Notes on a helical minibinder for a YfgM family protein

The target is a YfgM family protein from Erwinia amylovora, the bacterium that causes fire blight. The sequence used here may be a single domain of it.

Target sequence: QDSGSREVSAAYQQVTTALDASKPASIAAAAKIASENSNTYGALASLDVAKRYIDNNQLDKAAEQLQSGLKNTQDANLQAVLNLSLARIHLQQKLPDAVLKTM

The site is a chemical patchwork. Most of it lies on helices, where leucines such as L44, L47, L84 and L91 offer greasy surface, while K51, R88 and K94 add positive charge, D48 adds negative charge, and Y41, N77 and S85 offer polar groups. A binder has to cover the leucines without stranding the charged and polar groups between them.

The starting binder has 82 residues and is mostly helical.

Starting binder sequence: MSEEEKREARELLRLIRQLPEREAKMKAAYRSLLEFRRENPGSGVSESIEILIRAIETYRSMPPDEEIDKIRKEAEAILAAP

Here is the predicted structure of the unmutated complex.
Amino acid sequence: QDSGSREVSAAYQQVTTALDASKPASIAAAAKIASENSNTYGALASLDVAKRYIDNNQLDKAAEQLQSGLKNTQDANLQAVLNLSLARIHLQQKLPDAVLKTM
Amino acid sequence: MSEEEKREARELLRLIRQLPEREAKMKAAYRSLLEFRRENPGSGVSESIEILIRAIETYRSMPPDEEIDKIRKEAEAILAAP
């Protein structure tokens, strides 16, 4: 009955649990766990953490999380979602870096 | 307006123009993924498909950027200045 590829790491579940707690220290812990998880679930976790930073108006931290997630996956489709999210953040920041970088 | 400000305005408009096309492609992919999941209930879809669906849903839940129109108008004004 435990067959299949459900090995969503305990790390991803730790991230979702920490995000549900919604305290700043819990969100920072989730960010560290996500960034250290070098697989496609780590990249998904980084996107979830980034969304929480966006909700808290912490756009710089959200961008850092998305950049970390891009390094943690080779899935081109997931990278496209992360890159699109990052482009939206850069436009909200009105930063010259968004103009200088590929979207 | 300086040449640097005009160059930055042109790049910003290029980015703003690209976003709707990329979002349309993502939306079409999302609809196809949801249709595939609906046609394959239970454990019929791969882990990577579920991850991608979840990632797109997270992206779509981000607040709309009402500043894009303001940014576009400011960039256009910069380019129209002598």

In its model, helix 1 lays I16, L19, R22, E23 and M26 along the target's L84, L91 and M103. Helix 2 brings E47, I51, R54, T58 and Y59 to a stretch running from the target's T40 to K51 and on to L84, S85 and R88. The loop after helix 2 adds M62 and P63. Every verdict on binding below is read from a computed score of the interface, and the structures are modelled too; neither is measured.

1. This variant carries one mutation in the middle of helix 1, L19->I. In comparison to the starting design, the binder carrying L19->I shows a predicted gain in affinity for the target, plain in size. The old leucine packs against the target's L91 and M103. The isoleucine gives up M103 but keeps L91 and adds L84, A87 and the side chain of R88. Both residues are greasy and equal in size, so the benefit probably comes from the changed branching, which suits this patch better. L19->I is carried forward.

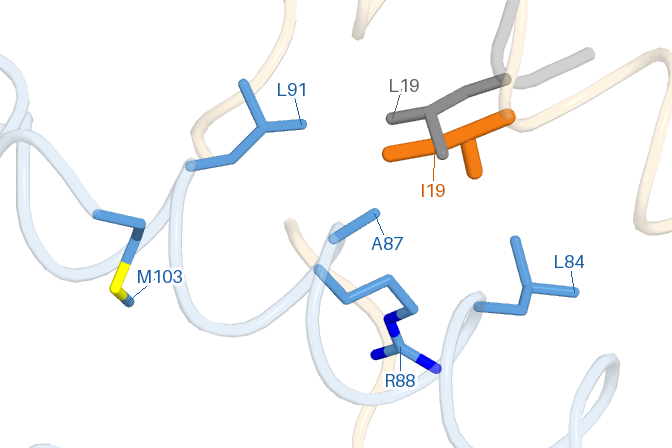
Close-up of L19->I, with the old side chain in gray, the new one in orange and the target's L84, A87, R88, L91 and M103 in blue. The close-ups each come from a single predicted structure, whose polar contacts are dashed; a bond that most other predictions lack is treated as absent in the text.

2. The next mutation is on helix 2, A55->V. Predicted binding verdict, A55->V in the binder: much worsened. The alanine only grazes the target's L44, L47, L78 and V81, whereas the valine packs firmly on all four. Yet the whole binder shifts in the model. L15 picks up the target's V99 and L100, and Q18 picks up M103, while L12 loses K94 and I19 loses A87. The likely reason is size: the extra bulk seems not to fit unless the binder moves. The best design so far keeps A55.

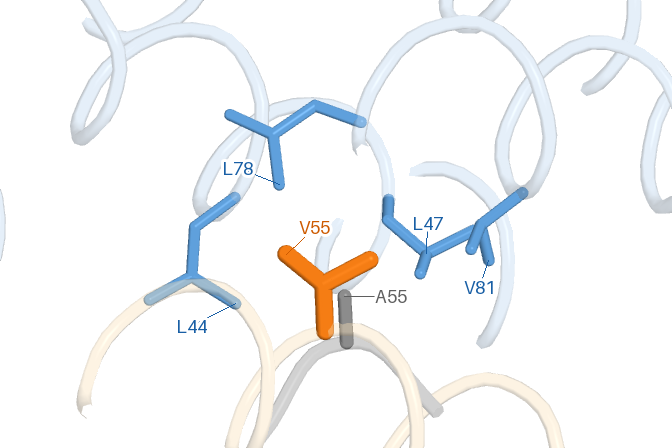
Close-up of A55->V with the target's L44, L47, L78 and V81.

3. This variant returns to helix 1 with I19->A. Following I19->A, modelled binding to the target is greatly reduced. The isoleucine packs on the target's L84, A87, R88 and L91; the alanine holds no steady contact with any of them. M26 gains the target's V81, which does not make up the difference. Alanine is probably too small to fill the space over this greasy patch. I19 stays.

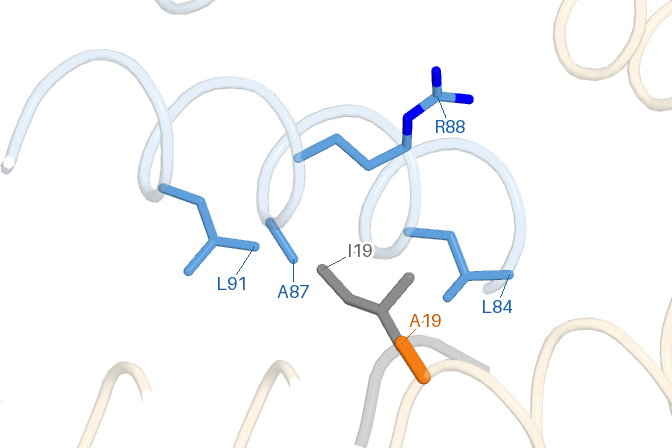
Close-up of I19->A with the target's L84, A87, R88 and L91.

4. Two mutations come together here, I51->W on helix 2 and E67->L in the loop that follows it. In comparison to the best design so far, the binder carrying I51->W and E67->L shows a large predicted loss of affinity for the target. I51 packs on the target's T40, Y41 and L44, and the tryptophan keeps only Y41 and L44. Residue 67 packs on the target's L95 both before and after. I19 also loses A87. The broad tryptophan ring may fit poorly where isoleucine sat, but the pair was tried only together, so the blame cannot be divided. Neither mutation is kept.

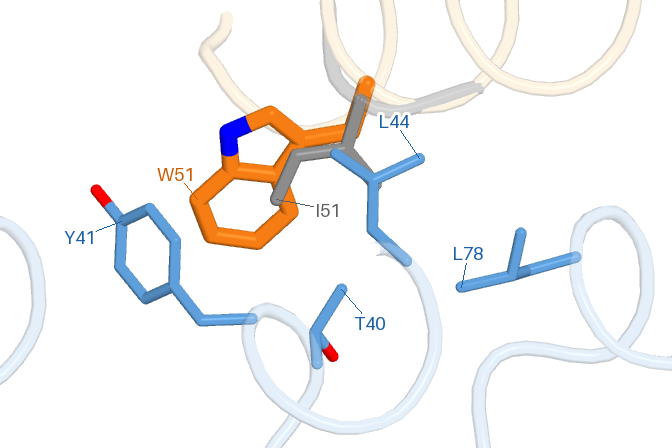
Close-up of I51->W with the target's T40, Y41, L44 and L78.

5. Another pair follows, Y59->T near the end of helix 2 and E67->V in the loop. Predicted binding verdict, Y59->T with E67->V in the binder: much worsened. Y59 packs on the target's L84, S85 and R88. The threonine instead packs on V81 and hydrogen-bonds to S85. At position 67, contact moves from the target's L95 to Q92. The binder's E23 and D65 both form salt bridges with R88 in this model, and P63 packs on it, yet the verdict is still poor. Losing the large aromatic ring is a plausible cause, though E67->V may share in it. The best design so far is unchanged.

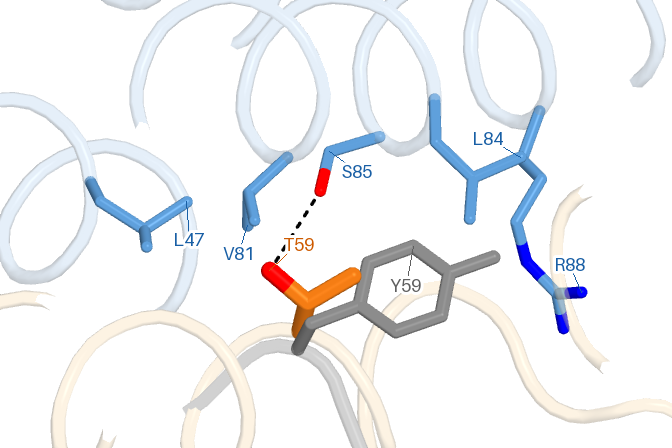
Close-up of Y59->T with the target's L47, V81, L84, S85 and R88.

6. Here I19->A returns on helix 1, joined by E47->Q near the start of helix 2. Following I19->A and E47->Q, binding to the target is predicted to be greatly reduced. A19 again has no steady contact. E47 packs on the target's Y41 and hydrogen-bonds to it, while Q47 only brushes R6, E7 and Y41. Because I19->A alone already brings a large predicted loss, this result says little about the glutamine. Both original residues stay.

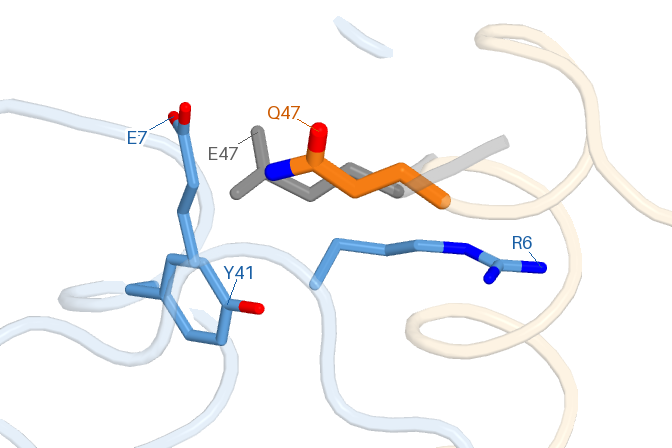
Close-up of E47->Q with the target's R6, E7 and Y41.

7. This variant changes the loop after helix 2, M62->N. In comparison to the best design so far, the binder carrying M62->N shows a predicted loss of affinity for the target, plain rather than large. M62 packs on the target's K51 and I54. The asparagine keeps I54 alone, and the binder settles in a shifted position. A short polar side chain is probably a weaker partner for greasy I54 than a long, nonpolar methionine. M62 stays.

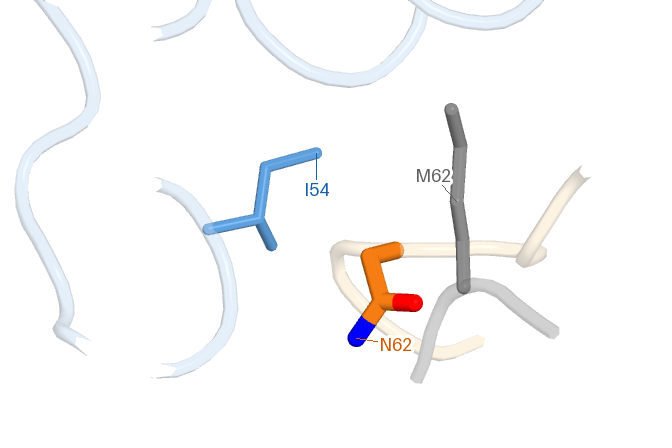
Close-up of M62->N with the target's I54, the old binder laid onto the new pose.

8. Two mutations arrive together, A29->F toward the end of helix 1 and D65->P in the loop after helix 2. Predicted binding verdict, A29->F with D65->P in the binder: improved, by a plain margin. A29 has no steady contact with the target, whereas F29 packs on N77. D65 lies loosely near the target's R88, L91 and Q92, whereas P65 packs on R88. L52, unchanged itself, also gains the target's L78. The added nonpolar contact may account for the gain, but this variant cannot say which mutation matters more. Both are carried forward alongside I19.

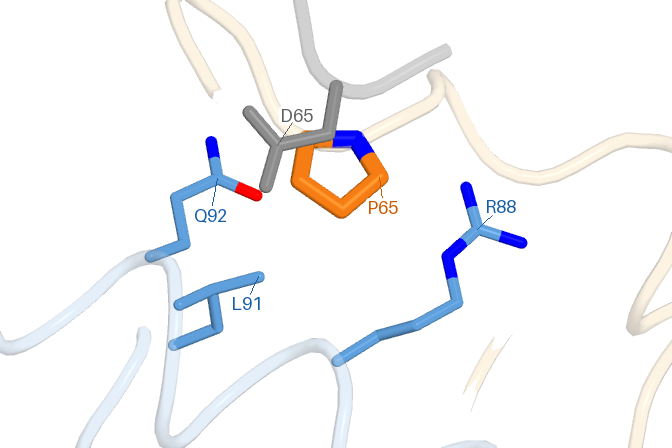
Close-up of D65->P with the target's R88, L91 and Q92.

9. Both mutations in this variant are on helix 2, R54->F and S61->A. Following R54->F and S61->A, modelled binding to the target is greatly reduced. R54 packs on the target's L44, but F54 finds no steady partner. S61 only grazes K51, and A61 loses even that. Nearby, I19 loses R88, E23 loses L84 and I51 loses T40. Phenylalanine lacks arginine's charge and length, which may leave it poorly suited here, though the two mutations are not separated. Neither is kept.

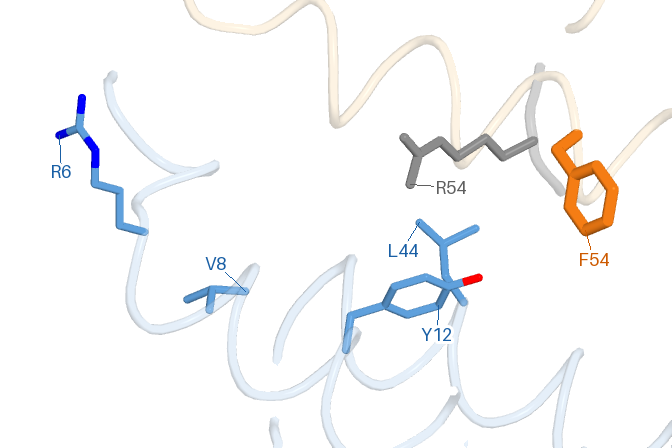
Close-up of R54->F with the target's R6, V8, Y12 and L44.

10. Helix 1 carries both changes here, E11->S and I19->P. In comparison to the best design so far, the binder carrying E11->S and I19->P shows a large predicted loss of affinity for the target. E11 has no steady contact to lose, while I19 packs on the target's L84, A87 and R88. The model gives no trustworthy placement for this variant, so its new contacts cannot be read. Proline is a poor fit inside a helix, which makes I19->P the likelier cause, but that is inference. The best design so far is unchanged.

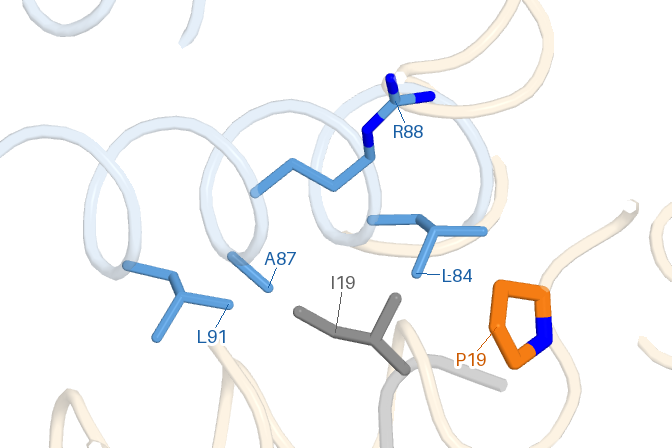
Close-up of I19->P with the target's L84, A87, R88 and L91, the variant laid onto the earlier design's pose.

11. Attention returns to the end of helix 2 with Y59->D. Predicted binding verdict, Y59->D in the binder: steady. Y59 now packs on the target's L84, S85 and R88 and hydrogen-bonds to R88. The aspartate gives up the broad packing but forms a salt bridge with R88, a hydrogen bond to S85, a backbone hydrogen bond to R88 and a contact with V81. M26 gains A80 and V81, while L12 loses L91, I19 loses L84 and P63 loses its backbone hydrogen bond to R88. Opposite charge probably pays for the missing ring. With no predicted gain, Y59 stays.

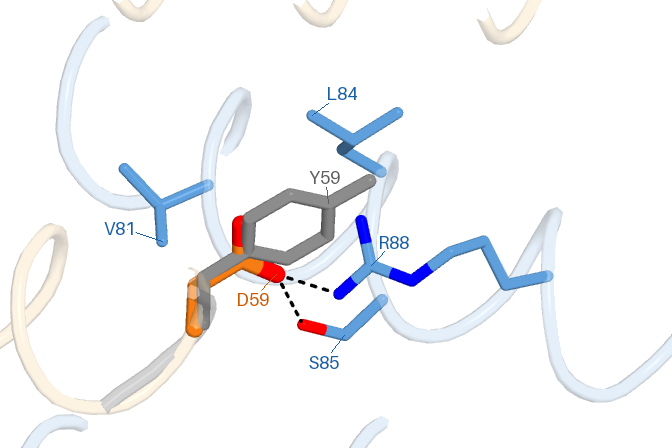
Close-up of Y59->D with the target's V81, L84, S85 and R88.

12. The same position takes a larger aromatic residue, Y59->W. Following Y59->W, binding to the target is predicted to be reduced, by a plain margin. The tryptophan keeps L84, S85 and R88 and adds V81. Its backbone hydrogen-bonds to R88, but the tyrosine side chain's own hydrogen bond is gone. M26 gains A80 and V81, while I19 loses L84 and R88, and P63 loses its backbone hydrogen bond to R88. The larger ring may disturb its neighbors more than its extra contact repays. Y59 stays.

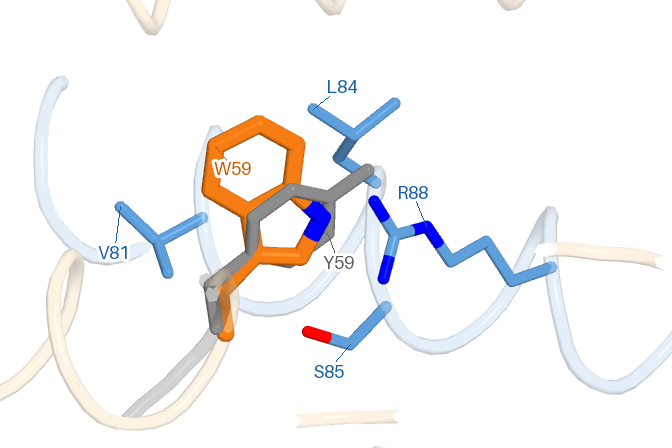
Close-up of Y59->W with the target's V81, L84, S85 and R88.

13. Two acids are shortened together, E23->D on helix 1 and E50->D on helix 2. In comparison to the best design so far, the binder carrying E23->D and E50->D shows no clear predicted change in affinity for the target. E23 packs on the target's L84 and forms a salt bridge with R88; D23 only skims L84. E50 packs on R6, and D50 has no steady contact. M26 gains V81. Aspartate has the same charge on a shorter side chain, which probably explains the lost reach. The contacts do not explain why the verdict holds level. The two glutamates stay.

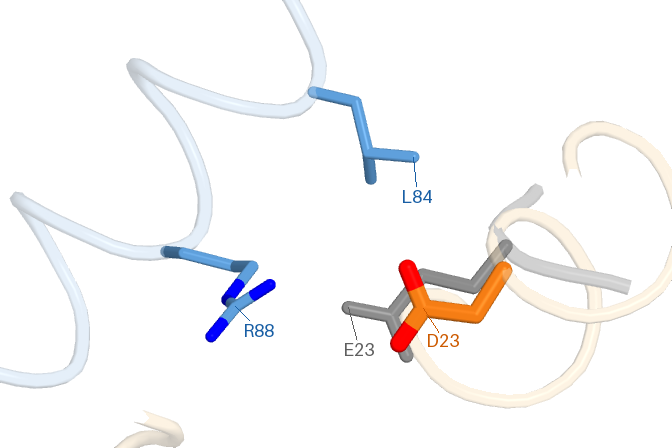
Close-up of E23->D with the target's L84 and R88.

14. Position 59 changes again, Y59->N. Predicted binding verdict, Y59->N in the binder: much worsened. The asparagine packs on the target's V81, hydrogen-bonds to S85 and makes a backbone hydrogen bond to R88. I19 trades L84 for L91, and M26 gains V81. These contacts resemble those of the aspartate, with one clear difference: asparagine is neutral and makes no salt bridge with R88. It therefore probably lacks both the ring of tyrosine and the charge of aspartate. Y59 stays.

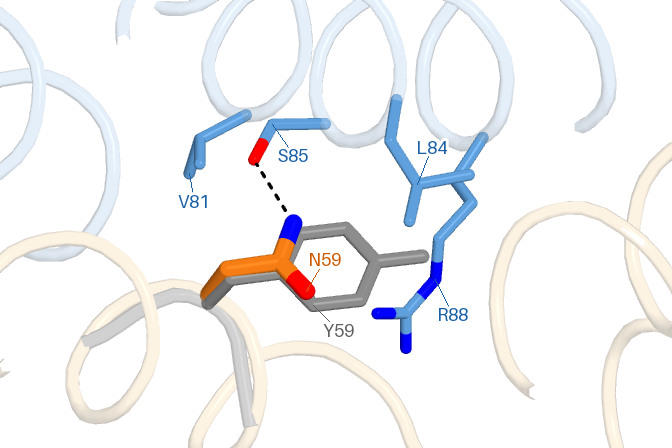
Close-up of Y59->N with the target's V81, L84, S85 and R88.

15. This variant joins E23->Y on helix 1 to Y59->W on helix 2. Following E23->Y and Y59->W, modelled binding to the target is greatly reduced. E23 had packed on L84 and bridged to R88, and Y59 had packed around R88, but the model settles on no reliable placement that would show what replaces them. Y59->W alone brings a smaller predicted loss, so adding E23->Y appears to make matters worse. Replacing an acid with a neutral ring beside R88 is a plausible reason. Neither mutation is kept.

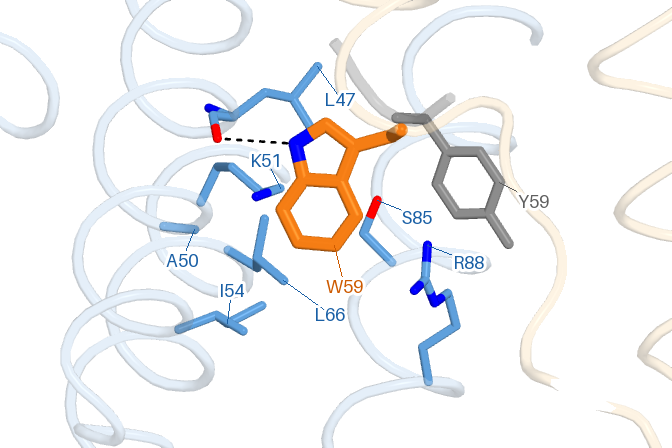
Close-up of Y59->W with the target's L47, A50, K51, I54, L66, S85 and R88.

16. On helix 1, this variant trims the phenylalanine carried since variant 8, F29->V. In comparison to the best design so far, the binder carrying F29->V shows no clear predicted change in affinity for the target. F29 packs on the target's N77, and V29 has no steady contact. L52 also loses L78. The aromatic ring therefore seems unnecessary here, and its contact with N77 probably contributes little. F29 stays because nothing is gained by replacing it.

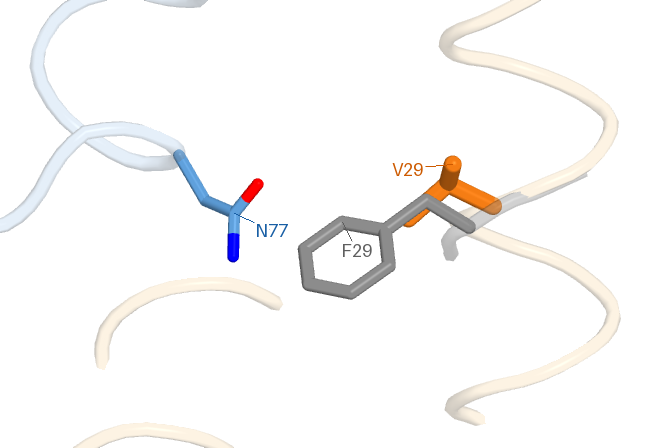
Close-up of F29->V with the target's N77.

17. A single mutation on helix 1 follows, I16->M. Predicted binding verdict, I16->M in the binder: unchanged. Both the isoleucine and the methionine pack on the target's L91. Both are nonpolar and of substantial size, which probably makes them interchangeable against a leucine. I16 stays.

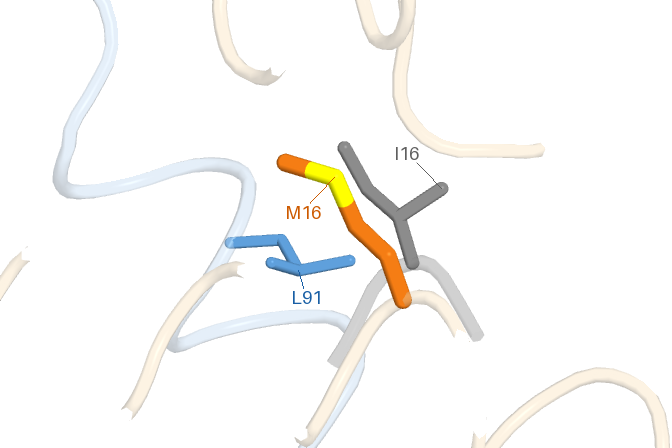
Close-up of I16->M with the target's L91.

18. Position 19 takes a slightly smaller residue, I19->V. Following I19->V, binding to the target is predicted to be essentially unaltered. The valine keeps L84 and R88 but loses A87. L15 gains L91 while L12 loses it. Valine is still greasy and branched like isoleucine, and it probably fills enough of the space that alanine leaves empty. I19 stays.

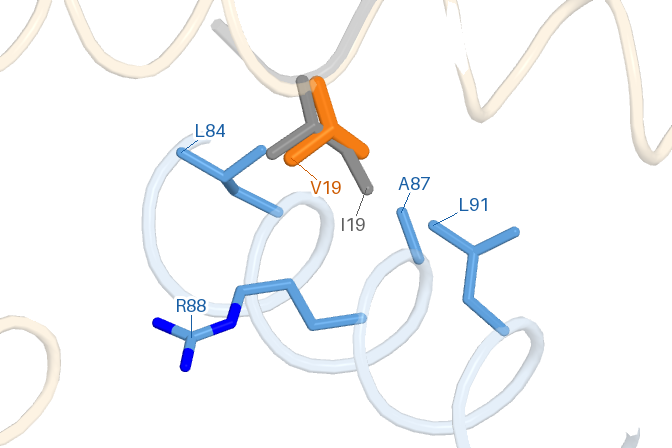
Close-up of I19->V with the target's L84, A87, R88 and L91.

19. The last mutation is on helix 2, T58->Y. In comparison to the best design so far, the binder carrying T58->Y shows no clear predicted change in affinity for the target. T58 packs on the target's L47 and K51 and hydrogen-bonds to D48. The tyrosine keeps L47 and the bond to D48, adds a hydrogen bond to Y12 and packing on L44 and D48, but loses K51. E23 also loses L84. New contacts and lost ones may roughly cancel. T58 stays.

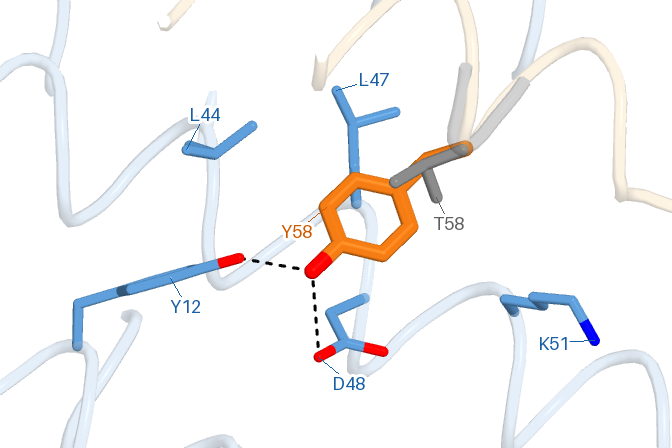
Close-up of T58->Y with the target's Y12, L44, L47, D48 and K51.

The overall best is the design reached at variant 8, which carries L19->I, A29->F and D65->P. It is predicted to bind far better than the starting design, and its interface is modelled with confidence.

Final binder sequence: MSEEEKREARELLRLIRQIPEREAKMKAFYRSLLEFRRENPGSGVSESIEILIRAIETYRSMPPPEEIDKIRKEAEAILAAP

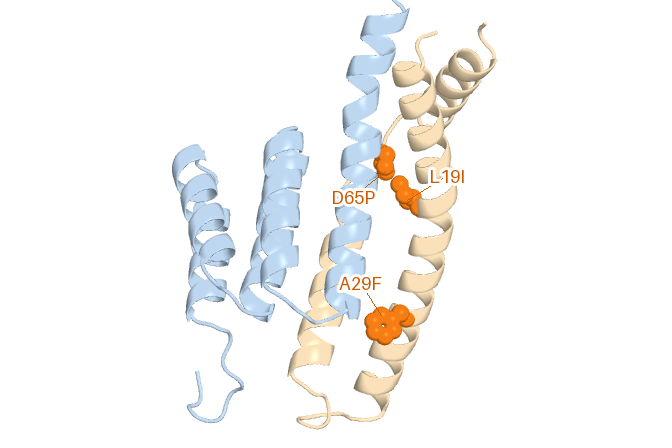
The whole final complex, with the target in pale blue, the binder in pale orange and the side chains that differ from the start as orange spheres.

What this target wants from a binder, as far as the predictions show, is a greasy helix 1, a helix 2 that mixes nonpolar and polar contacts, and careful treatment of the target's R88. Position 19 is the clearest lesson: the predictions favor isoleucine or valine over L84 and R88, place leucine lower, and count alanine as a large loss. Proline there also fares badly, though only alongside E11->S. Position 16 needs a nonpolar side chain against L91, and isoleucine and methionine serve equally.

Position 59 faces R88 and favors tyrosine or aspartate, a ring with a hydrogen bond or a negative charge. Tryptophan and asparagine do worse, as does threonine, though that came with E67->V. Position 58 accepts threonine or tyrosine, both bonding to D48. Position 62 favors methionine over asparagine near I54. Position 55 is best left small, since valine there comes with a shifted binder and a large predicted loss.

Other lessons are looser. Shortening E23 and E50 together costs nothing clear, but tyrosine at 23 looks harmful beside W59. Keeping I51 and R54 is the cautious choice, because their replacements fared badly only in company with other mutations. E47 remains untested on its own. Phenylalanine and valine are level at position 29, which hints that P65 matters in the gain it shared with F29, but no variant tests P65 alone. More contacts do not guarantee a better prediction: V55 and W59 both add packing on the target, and both are predicted to bind less well.